# Reading a nanobody interface on a YopX family protein

The surface this nanobody covers is a patch of β-strands edged by loops and short helices, on a bacterial protein of the YopX family. Every structure and outcome here is a computer prediction, untested by experiment.

Target sequence: MRKIIFRAKKTADKEWVLGGYVQAIQTDKETGFNKDTHFVMENNGLANEVDPETVCQYTGLTDKNGRKIFEGDICDFSVFDYNGSDTKYKGVVVYTGSRFMLWKSEKSEYYGSDGGFDLDWVVGQDDEFEIIGNIFYNPELIGD

Starting nanobody: EVQLVESGGGLVQAGGSLRLSCVASGITRPPLLMAWYRQPPGNERDWVATIIGGATVYADSVKGRFTVSRDNAKNTLYLQMNSLEPEDTATYYCWDSYRGIWGQGTLVTVSS

Structure prediction before any mutation:
């Protein structure tokens, strides 16, 4: 069973935190507006409010160096064809609500127009799969 | 459940501007990645722009002319299109990585 771990950036000091993720939805009785608040709970019990755009889930998979692969990681990988020849890619790990995918920044030639490969499948066939950064520290790796 | 609704398309003269919107409903947290694609008449769907974790990436054909942005308070993705050219004519689609879903599209026609 995959260990459930999240990382996210704290709103208070913009530092990263690892732990369990909790979303709290509360309705303000005076205004009727819903308030979404997002937290990451550390092992010591400290709940940290986090920026929801930065919430990244552990995929349960590791790269060639044993590093845990998270949503938002930028990875180098190969896809091997029937003949054993490979095509090299750089992609970003994203969660689709049902599975993890590797998204490429350009049009997808493999799975039509959605631009991605199944992460579990790629890691299973590429022994050299490697995390090279993430979208928060290394945005230049996915843009020009 | 989750729906994406694009709007803001229309007929515009070359050199003009349009702002497209995509409103997402039924989501519980902002998806890490949202994107704009377009399908020119009679052609395959092409990638236009992506916003992911605050970073933006553009296809070469639109770089410098289009700007993608999002407003998480409104669950809305935007595409500001400037200096429009006839080759920008297409149906524009919003895509959300969270469920791998597409909107219904909004037609942009750029006349010379």
């Amino acid at each position: 069973m995959r260990k459930i771990i999240f990382r996210a950036k704290k709103t208070a000091d913009k530092e990263w935190v690892l732990g369990g993720y909790v979303q709290a939805i509360q309705t303000d009785k005076e205004t009727g507006f819903n308030k979404d608040t997002h937290f990451v709970m550390e092992n010591n019990g400290l709940a940290n409010e986090v920026d929801p755009e930065t919430v990244c889930q552990y995929t349960g998979l590791t790269d060639k160096n044993g590093r845990k692969i998270f949503e938002g990681d930028i990875c180098d990988f190969s896809v091997f064809d029937y003949n054993g020849s490979d095509t090299k890619y750089k992609g970003v790990v994203v969660y689709t609500g049902s599975r993890f995918m590797l998204w490429k920044s350009e049009k997808s030639e493999y799975y039509g127009s959605d631009g991605g490969f199944d992460l579990d499948w790629v890691v299973g066939q590429d022994d050299e799969f490697e995390i090279i950064g993430n979208i928060f520290y290394n945005p230049e790796l996915i843009g020009d | 459940e989750v729906q994406l609704v694009e709007s803001g398309g229309g007929l515009v003269q070359a050199g003009g501007s349009l702002r497209l919107s995509c409103v997402a409903s039924g989501i519980t947290r902002p998806p890490l990645l949202m994107a704009w694609y377009r399908q020119p008449p009679g052609n395959e769907r092409d990638w236009v722009a992506t916003i992911i974790g605050g970073a933006t990436v553009y296809a070469d054909s639109v770089k410098g002319r289009f700007t993608v942005s999002r407003d998480n308070a409104k669950n809305t993705l935007y595409l500001q299109m400037n200096s429009l050219e006839p080759e920008d004519t297409a149906t524009y689609y919003c895509w959300d990585s969270y469920r791998g879903i597409w909107g219904q599209g909004t037609l942009v026609t750029v006349s010379s």

Residues are numbered sequentially along each chain, without an antibody numbering scheme. Mutations are always in the binder, and each mutant is built from and compared with the best design so far, initially the starting nanobody.

## CDR1 and CDR3 across the strands

Q: Binder L33 in CDR1 lies against target V94 and W103, while Y98 in CDR3 rests on target Y95 and makes a backbone hydrogen bond with G97. Is L33F/Y98F predicted to bind more strongly?

A: No, it is predicted to be weaker, with no reliable binding pose. A ring may crowd the leucine's site, but this mutant cannot separate the two mutations.

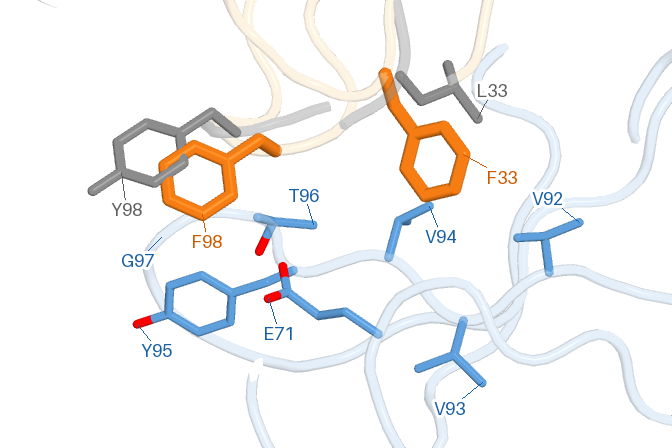
L33F/Y98F overlaid on the earlier pose near target V94, Y95 and G97, with old side chains gray, new ones orange and target residues blue. Here and below, any dashes link polar atoms that lie close in one sampled model; the text goes by what most predictions agree on, which may be fewer bonds.

Q: Binder P30 in CDR1 sits against the target's helical P52. Does P30F undermine the modelled binding?

A: Yes, it does, and the binder's placement becomes uncertain. Proline is compact and restrains the backbone, so phenylalanine may both loosen the loop and overfill the space.

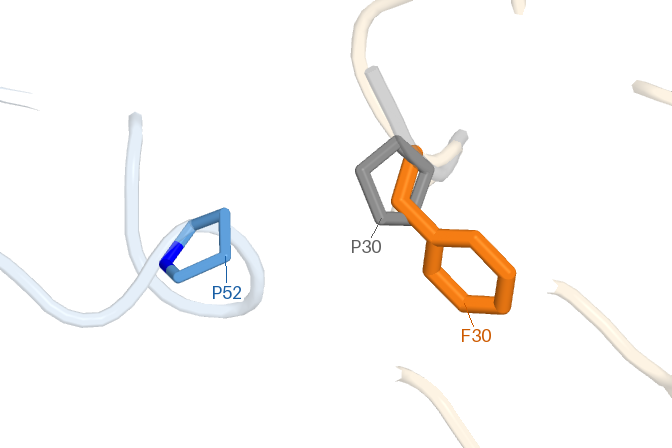
P30F beside target P52.

Q: Y98W enlarges the binder ring that meets target Y95. Is this mutant predicted to be the better binder?

A: No, it is predicted to be comparable and is not kept. The backbone bond to target G97 survives, although packing on Y95 disappears, as does binder S97's contact with target V94. The position seems to tolerate another aromatic.

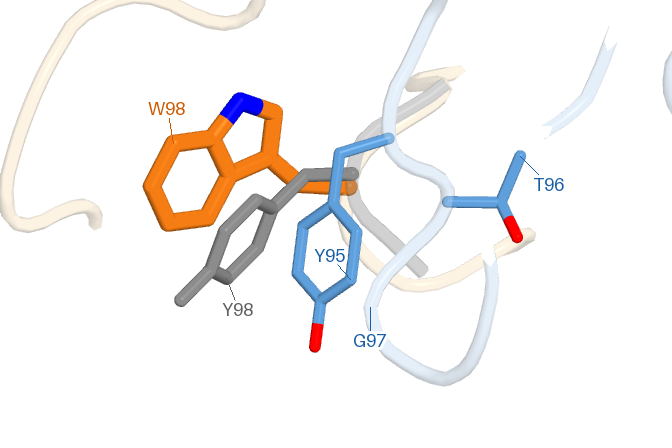
Y98W with target Y95, T96 and G97.

Q: Binder L32 in CDR1 touches target E71 and I135. Does L32Y weaken predicted binding?

A: Yes, and no dependable pose emerges. Tyrosine is longer and more rigid than leucine, and may not fit between these residues.

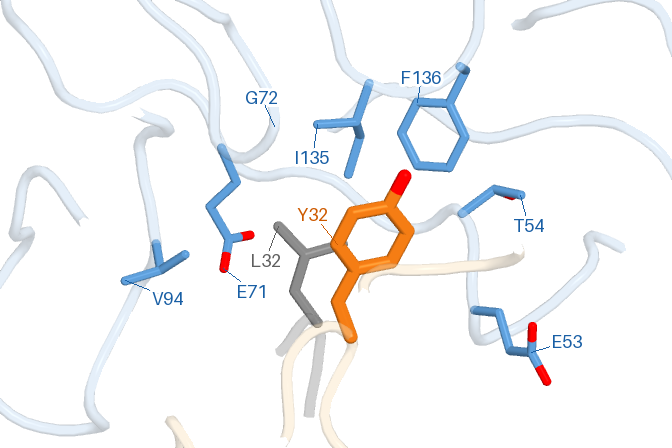
L32Y overlaid on the earlier pose near target E71, I135 and F136.

Q: In CDR3, binder W95 leans on target D114, and S97 on target V94. Is W95H/S97L expected to be a stronger binder?

A: No, it is expected to be weaker, and its pose is unresolved. Shrinking the tryptophan could remove support, or enlarging the serine could cause crowding.

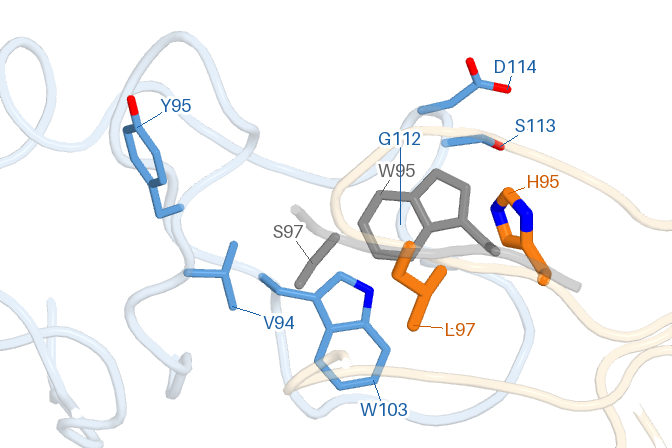
W95H/S97L near target V94, S113 and D114.

Q: P30F/S97H puts rings where the binder meets target P52 and V94. Does it undermine the predicted interaction?

A: Yes, again leaving no trustworthy pose. P30F does that alone, so we learn only that histidine at 97 does not rescue it.

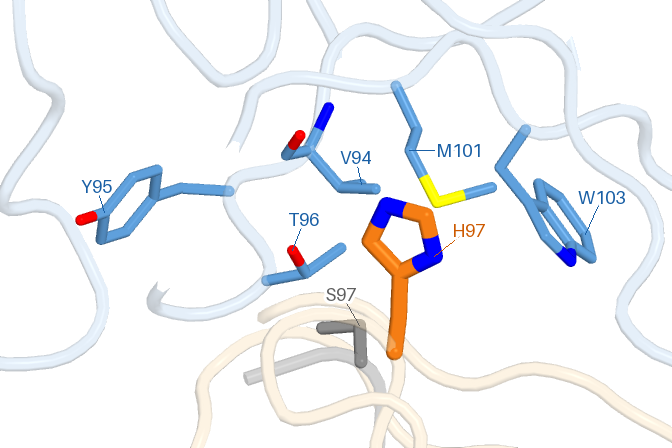
S97H overlaid on the earlier pose near target V94, T96 and W103.

## CDR3 beside target T96

Q: Binder R99 forms a backbone hydrogen bond with target T96. Is R99N predicted to be the better binder?

A: Yes, and it becomes the best design so far. N99 has no lasting target contact, but binder Y58 gains a backbone hydrogen bond to target D144. The local contacts do not explain the gain; the binder may settle slightly differently.

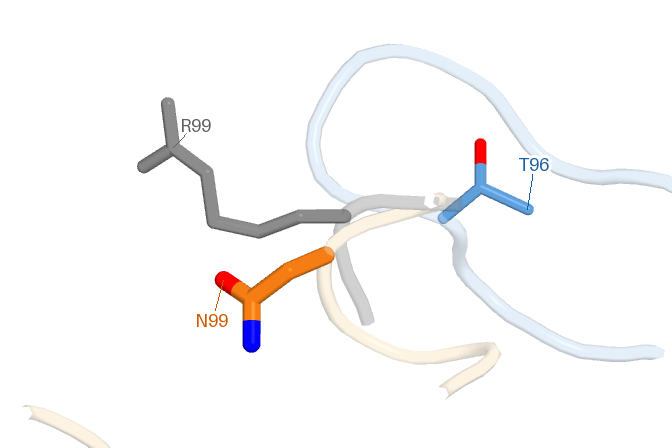
R99N beside target T96.

Q: Next along CDR3, binder G100 only grazes target T96. Does G100D weaken modelled binding?

A: No, it strengthens it greatly, and joins R99N in the best design so far. D100 still only grazes T96, while binder Y58 now also packs against target D144. An indirect effect seems likely, perhaps a steadier loop once the flexible glycine is gone.

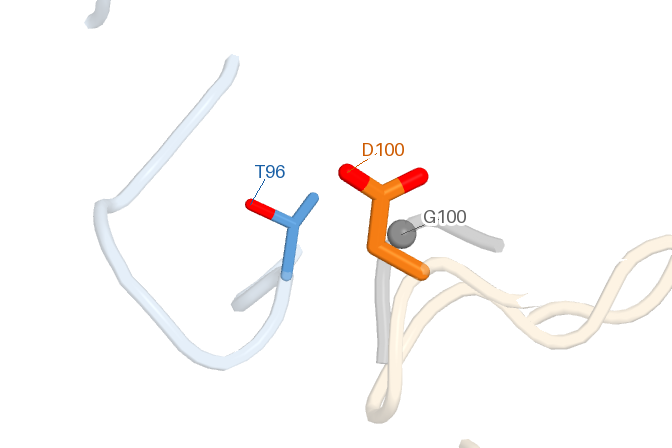
G100D beside target T96.

## CDR1 and CDR2 along the helices

Q: Binder R29 in CDR1 forms a salt bridge with target E71, lies against V55 and hydrogen-bonds to its backbone. Is R29G predicted to bind more strongly?

A: No, it is predicted to be far weaker, with no credible pose. Glycine has no side chain to supply charge, reach or packing, which suggests that the arginine is an anchor.

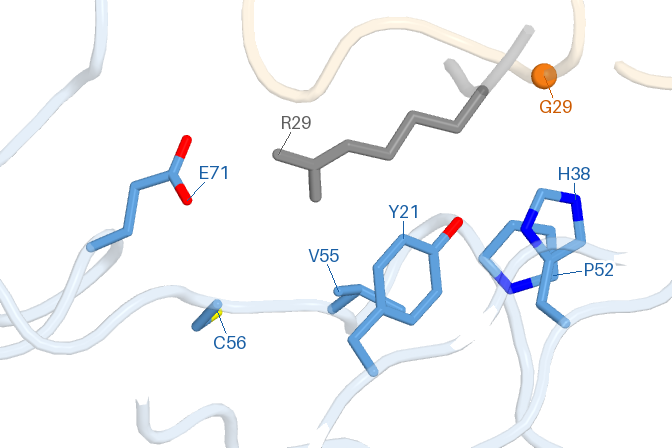
R29G near target Y21, V55 and E71.

Q: Binder I27 in CDR1 has no consistent target contact, and G54 in CDR2 just brushes target I135 and P139. Does I27R/G54P undermine the modelled binding?

A: No, it builds on it, and both mutations are carried forward. P54 nestles against target I135, F136 and P139, while R27 still has no consistent contact. A rigid, nonpolar ring plausibly suits this hydrophobic patch, although neither mutation is tested alone.

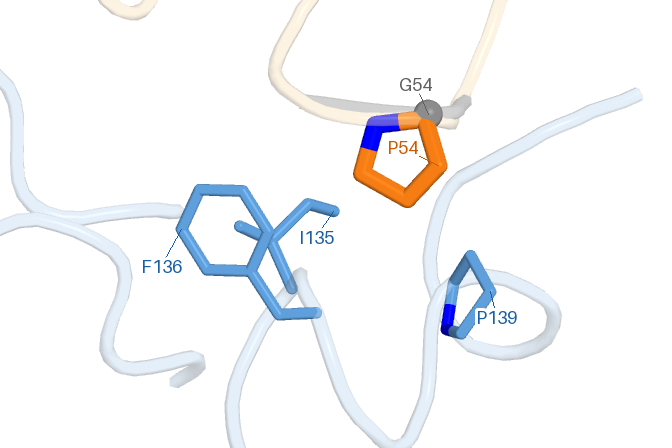
G54P with target I135, F136 and P139.

## The loops flanking target V94 and W103

Q: Binder S97 now makes a backbone hydrogen bond to target T96. Is S97Q predicted to be the better binder?

A: No, it is predicted to be much worse. The nanobody takes a different pose, with Q97 hydrogen-bonding to the backbone of target A47. The original arrangement may lack room for a longer side chain, which would also fit the earlier leucine and histidine mutants.

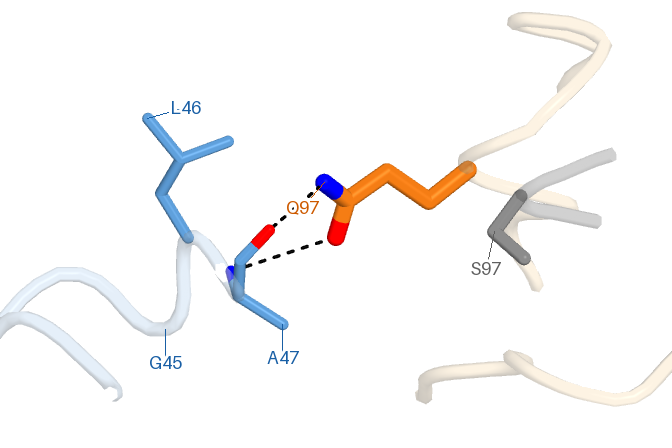
S97Q near target G45, L46 and A47, with the old binder overlaid on the new pose.

Q: Binder Y98 still rests on target Y95 and bonds to the G97 backbone. Does Y98F alone weaken predicted binding?

A: No, binding looks unaffected, and tyrosine is retained. F98 preserves both contacts, so the hydroxyl appears dispensable. This casts suspicion on L33F in the first mutant, though the background has since changed.

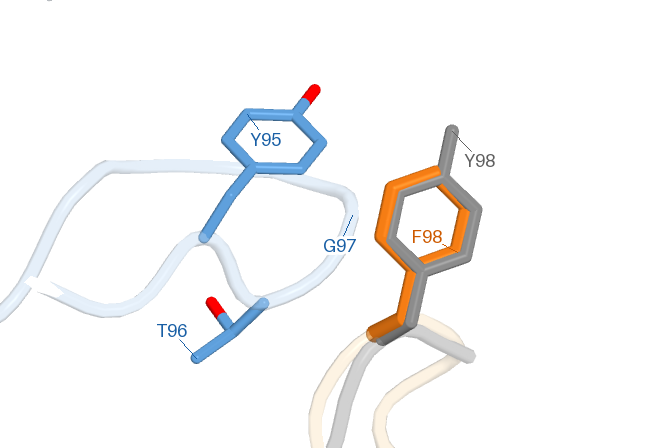
Y98F with target Y95, T96 and G97.

Q: Binder P30 now lies against target P52 and E53, and G53 in CDR2 lightly touches target F136. Is P30E/G53D expected to be a stronger binder?

A: No, it is expected to be far weaker, and its placement is uncertain. One new acid could be repelled by target E53, and the other would sit by a hydrophobic ring. Either could be responsible.

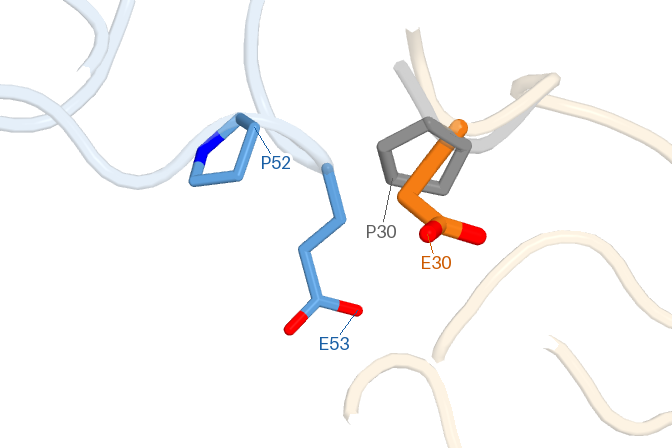
P30E overlaid on the earlier pose beside target P52 and E53.

Q: Binder D100 skims target T96, G97 and S113. Does reversing its charge with D100R undermine the predicted interaction?

A: Yes, severely, even though R100 packs against target T96 and G97. The extra contact apparently cannot make up for losing the short, acidic side chain.

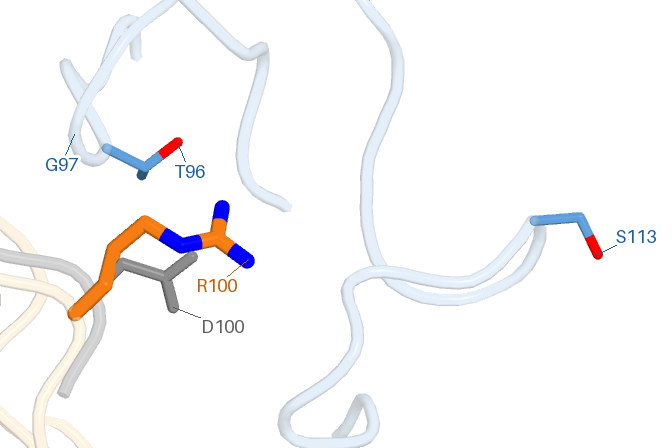
D100R with target T96, G97 and S113.

Q: D100N keeps the shape of that lightly touching aspartate but removes its charge. Is this mutant predicted to be the better binder?

A: No, it is predicted to be much worse. N100 skims target G97 and S113, while in CDR2, binder T50 and V57 lose target W103, and T56 loses its backbone bond with target D144. Since glycine, arginine and asparagine all fall well short of aspartate, the negative charge probably matters beyond any loop stiffening. The contacts do not show why.

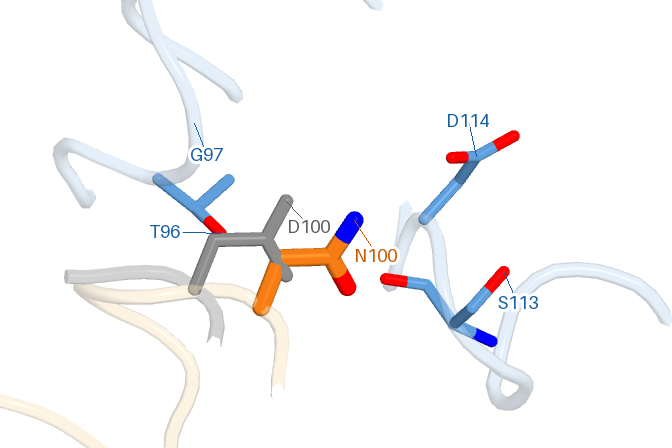
D100N near target T96, G97, S113 and D114.

## The C-terminal tail and the rim of the site

Q: Binder V57 in CDR2 sits against target W103 and I142. Does V57H weaken modelled binding?

A: Yes, it does. H57 touches target W103, G143 and D144, and hydrogen-bonds to D144 and the I142 backbone, but no longer packs against I142. The new polar bonds may not repay the loss of valine's hydrophobic fit.

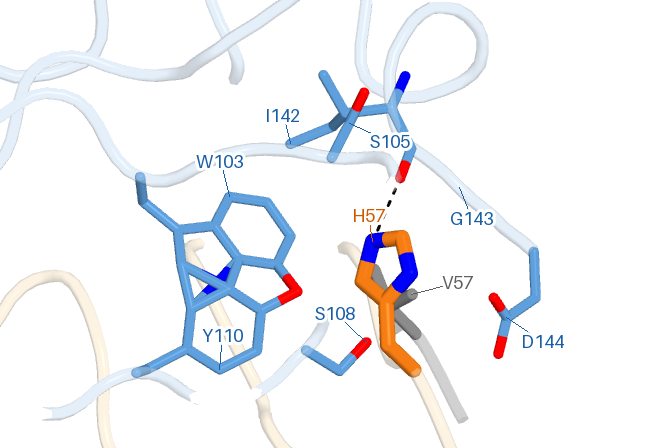
V57H among target W103, I142, G143 and D144.

Q: Binder P30 meets target P52 and E53, while Y98 meets target Y95 and G97. Is P30E/Y98Q predicted to bind more strongly?

A: No, it is predicted to be far weaker. E30 hardly reaches target E53, and Q98 keeps the backbone bond to G97 but loses Y95. Y98W loses that packing without penalty, so P30E is the likelier cause, though neither mutation is isolated.

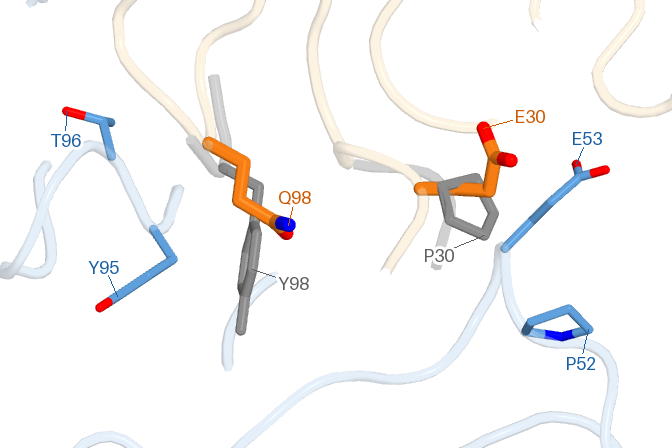
P30E/Y98Q near target P52, E53, Y95 and T96.

## What this target wants from a binder

The best design overall carries I27R/G54P/R99N/G100D. It is predicted to bind far better than the starting nanobody, and its interface is modelled with confidence.

Final nanobody: EVQLVESGGGLVQAGGSLRLSCVASGRTRPPLLMAWYRQPPGNERDWVATIIGPATVYADSVKGRFTVSRDNAKNTLYLQMNSLEPEDTATYYCWDSYNDIWGQGTLVTVSS

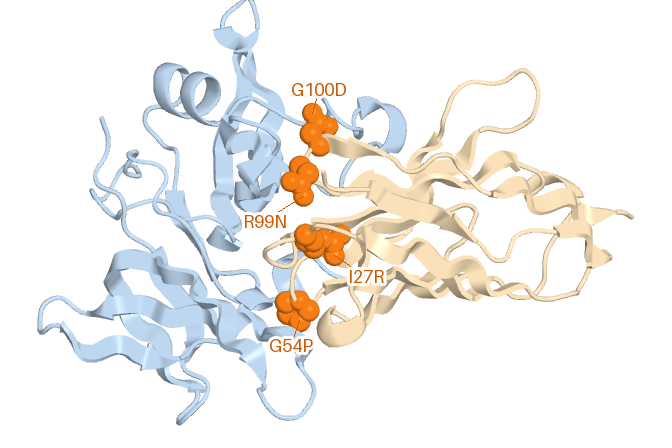
The whole final complex, with the target pale blue, the binder pale orange and side chains that differ from the start as orange spheres.

In CDR1, the predictions favor arginine at 29 to reach target E71 and V55, proline at 30 against target P52 and E53, and leucines at 32 and 33 against target F136, V94 and W103. In CDR2, they favor compact nonpolar side chains: binder I52, P54 and V57 cover the hydrophobic surface formed by target V92, W103, I135, F136, P139 and I142. Binder T56, Y58 and framework K63 hold the target's terminal D144.

In CDR3, the predictions favor a small serine at 97 beside target T96, and accept any of the aromatics tried at 98, whose backbone bonds to target G97. They prefer asparagine to arginine at 99 and strongly prefer aspartate at 100, although neither makes much direct contact.

The changes to avoid, by these predictions, are stripping binder R29, adding bulk at 30, 32 or 97, placing histidine at 57, and neutralizing or reversing the charge at 100. Phenylalanine at 33, histidine at 95 and acids at 30 or 53 are suspect, but appear only in double mutants. Added contacts alone do not guarantee better predicted binding.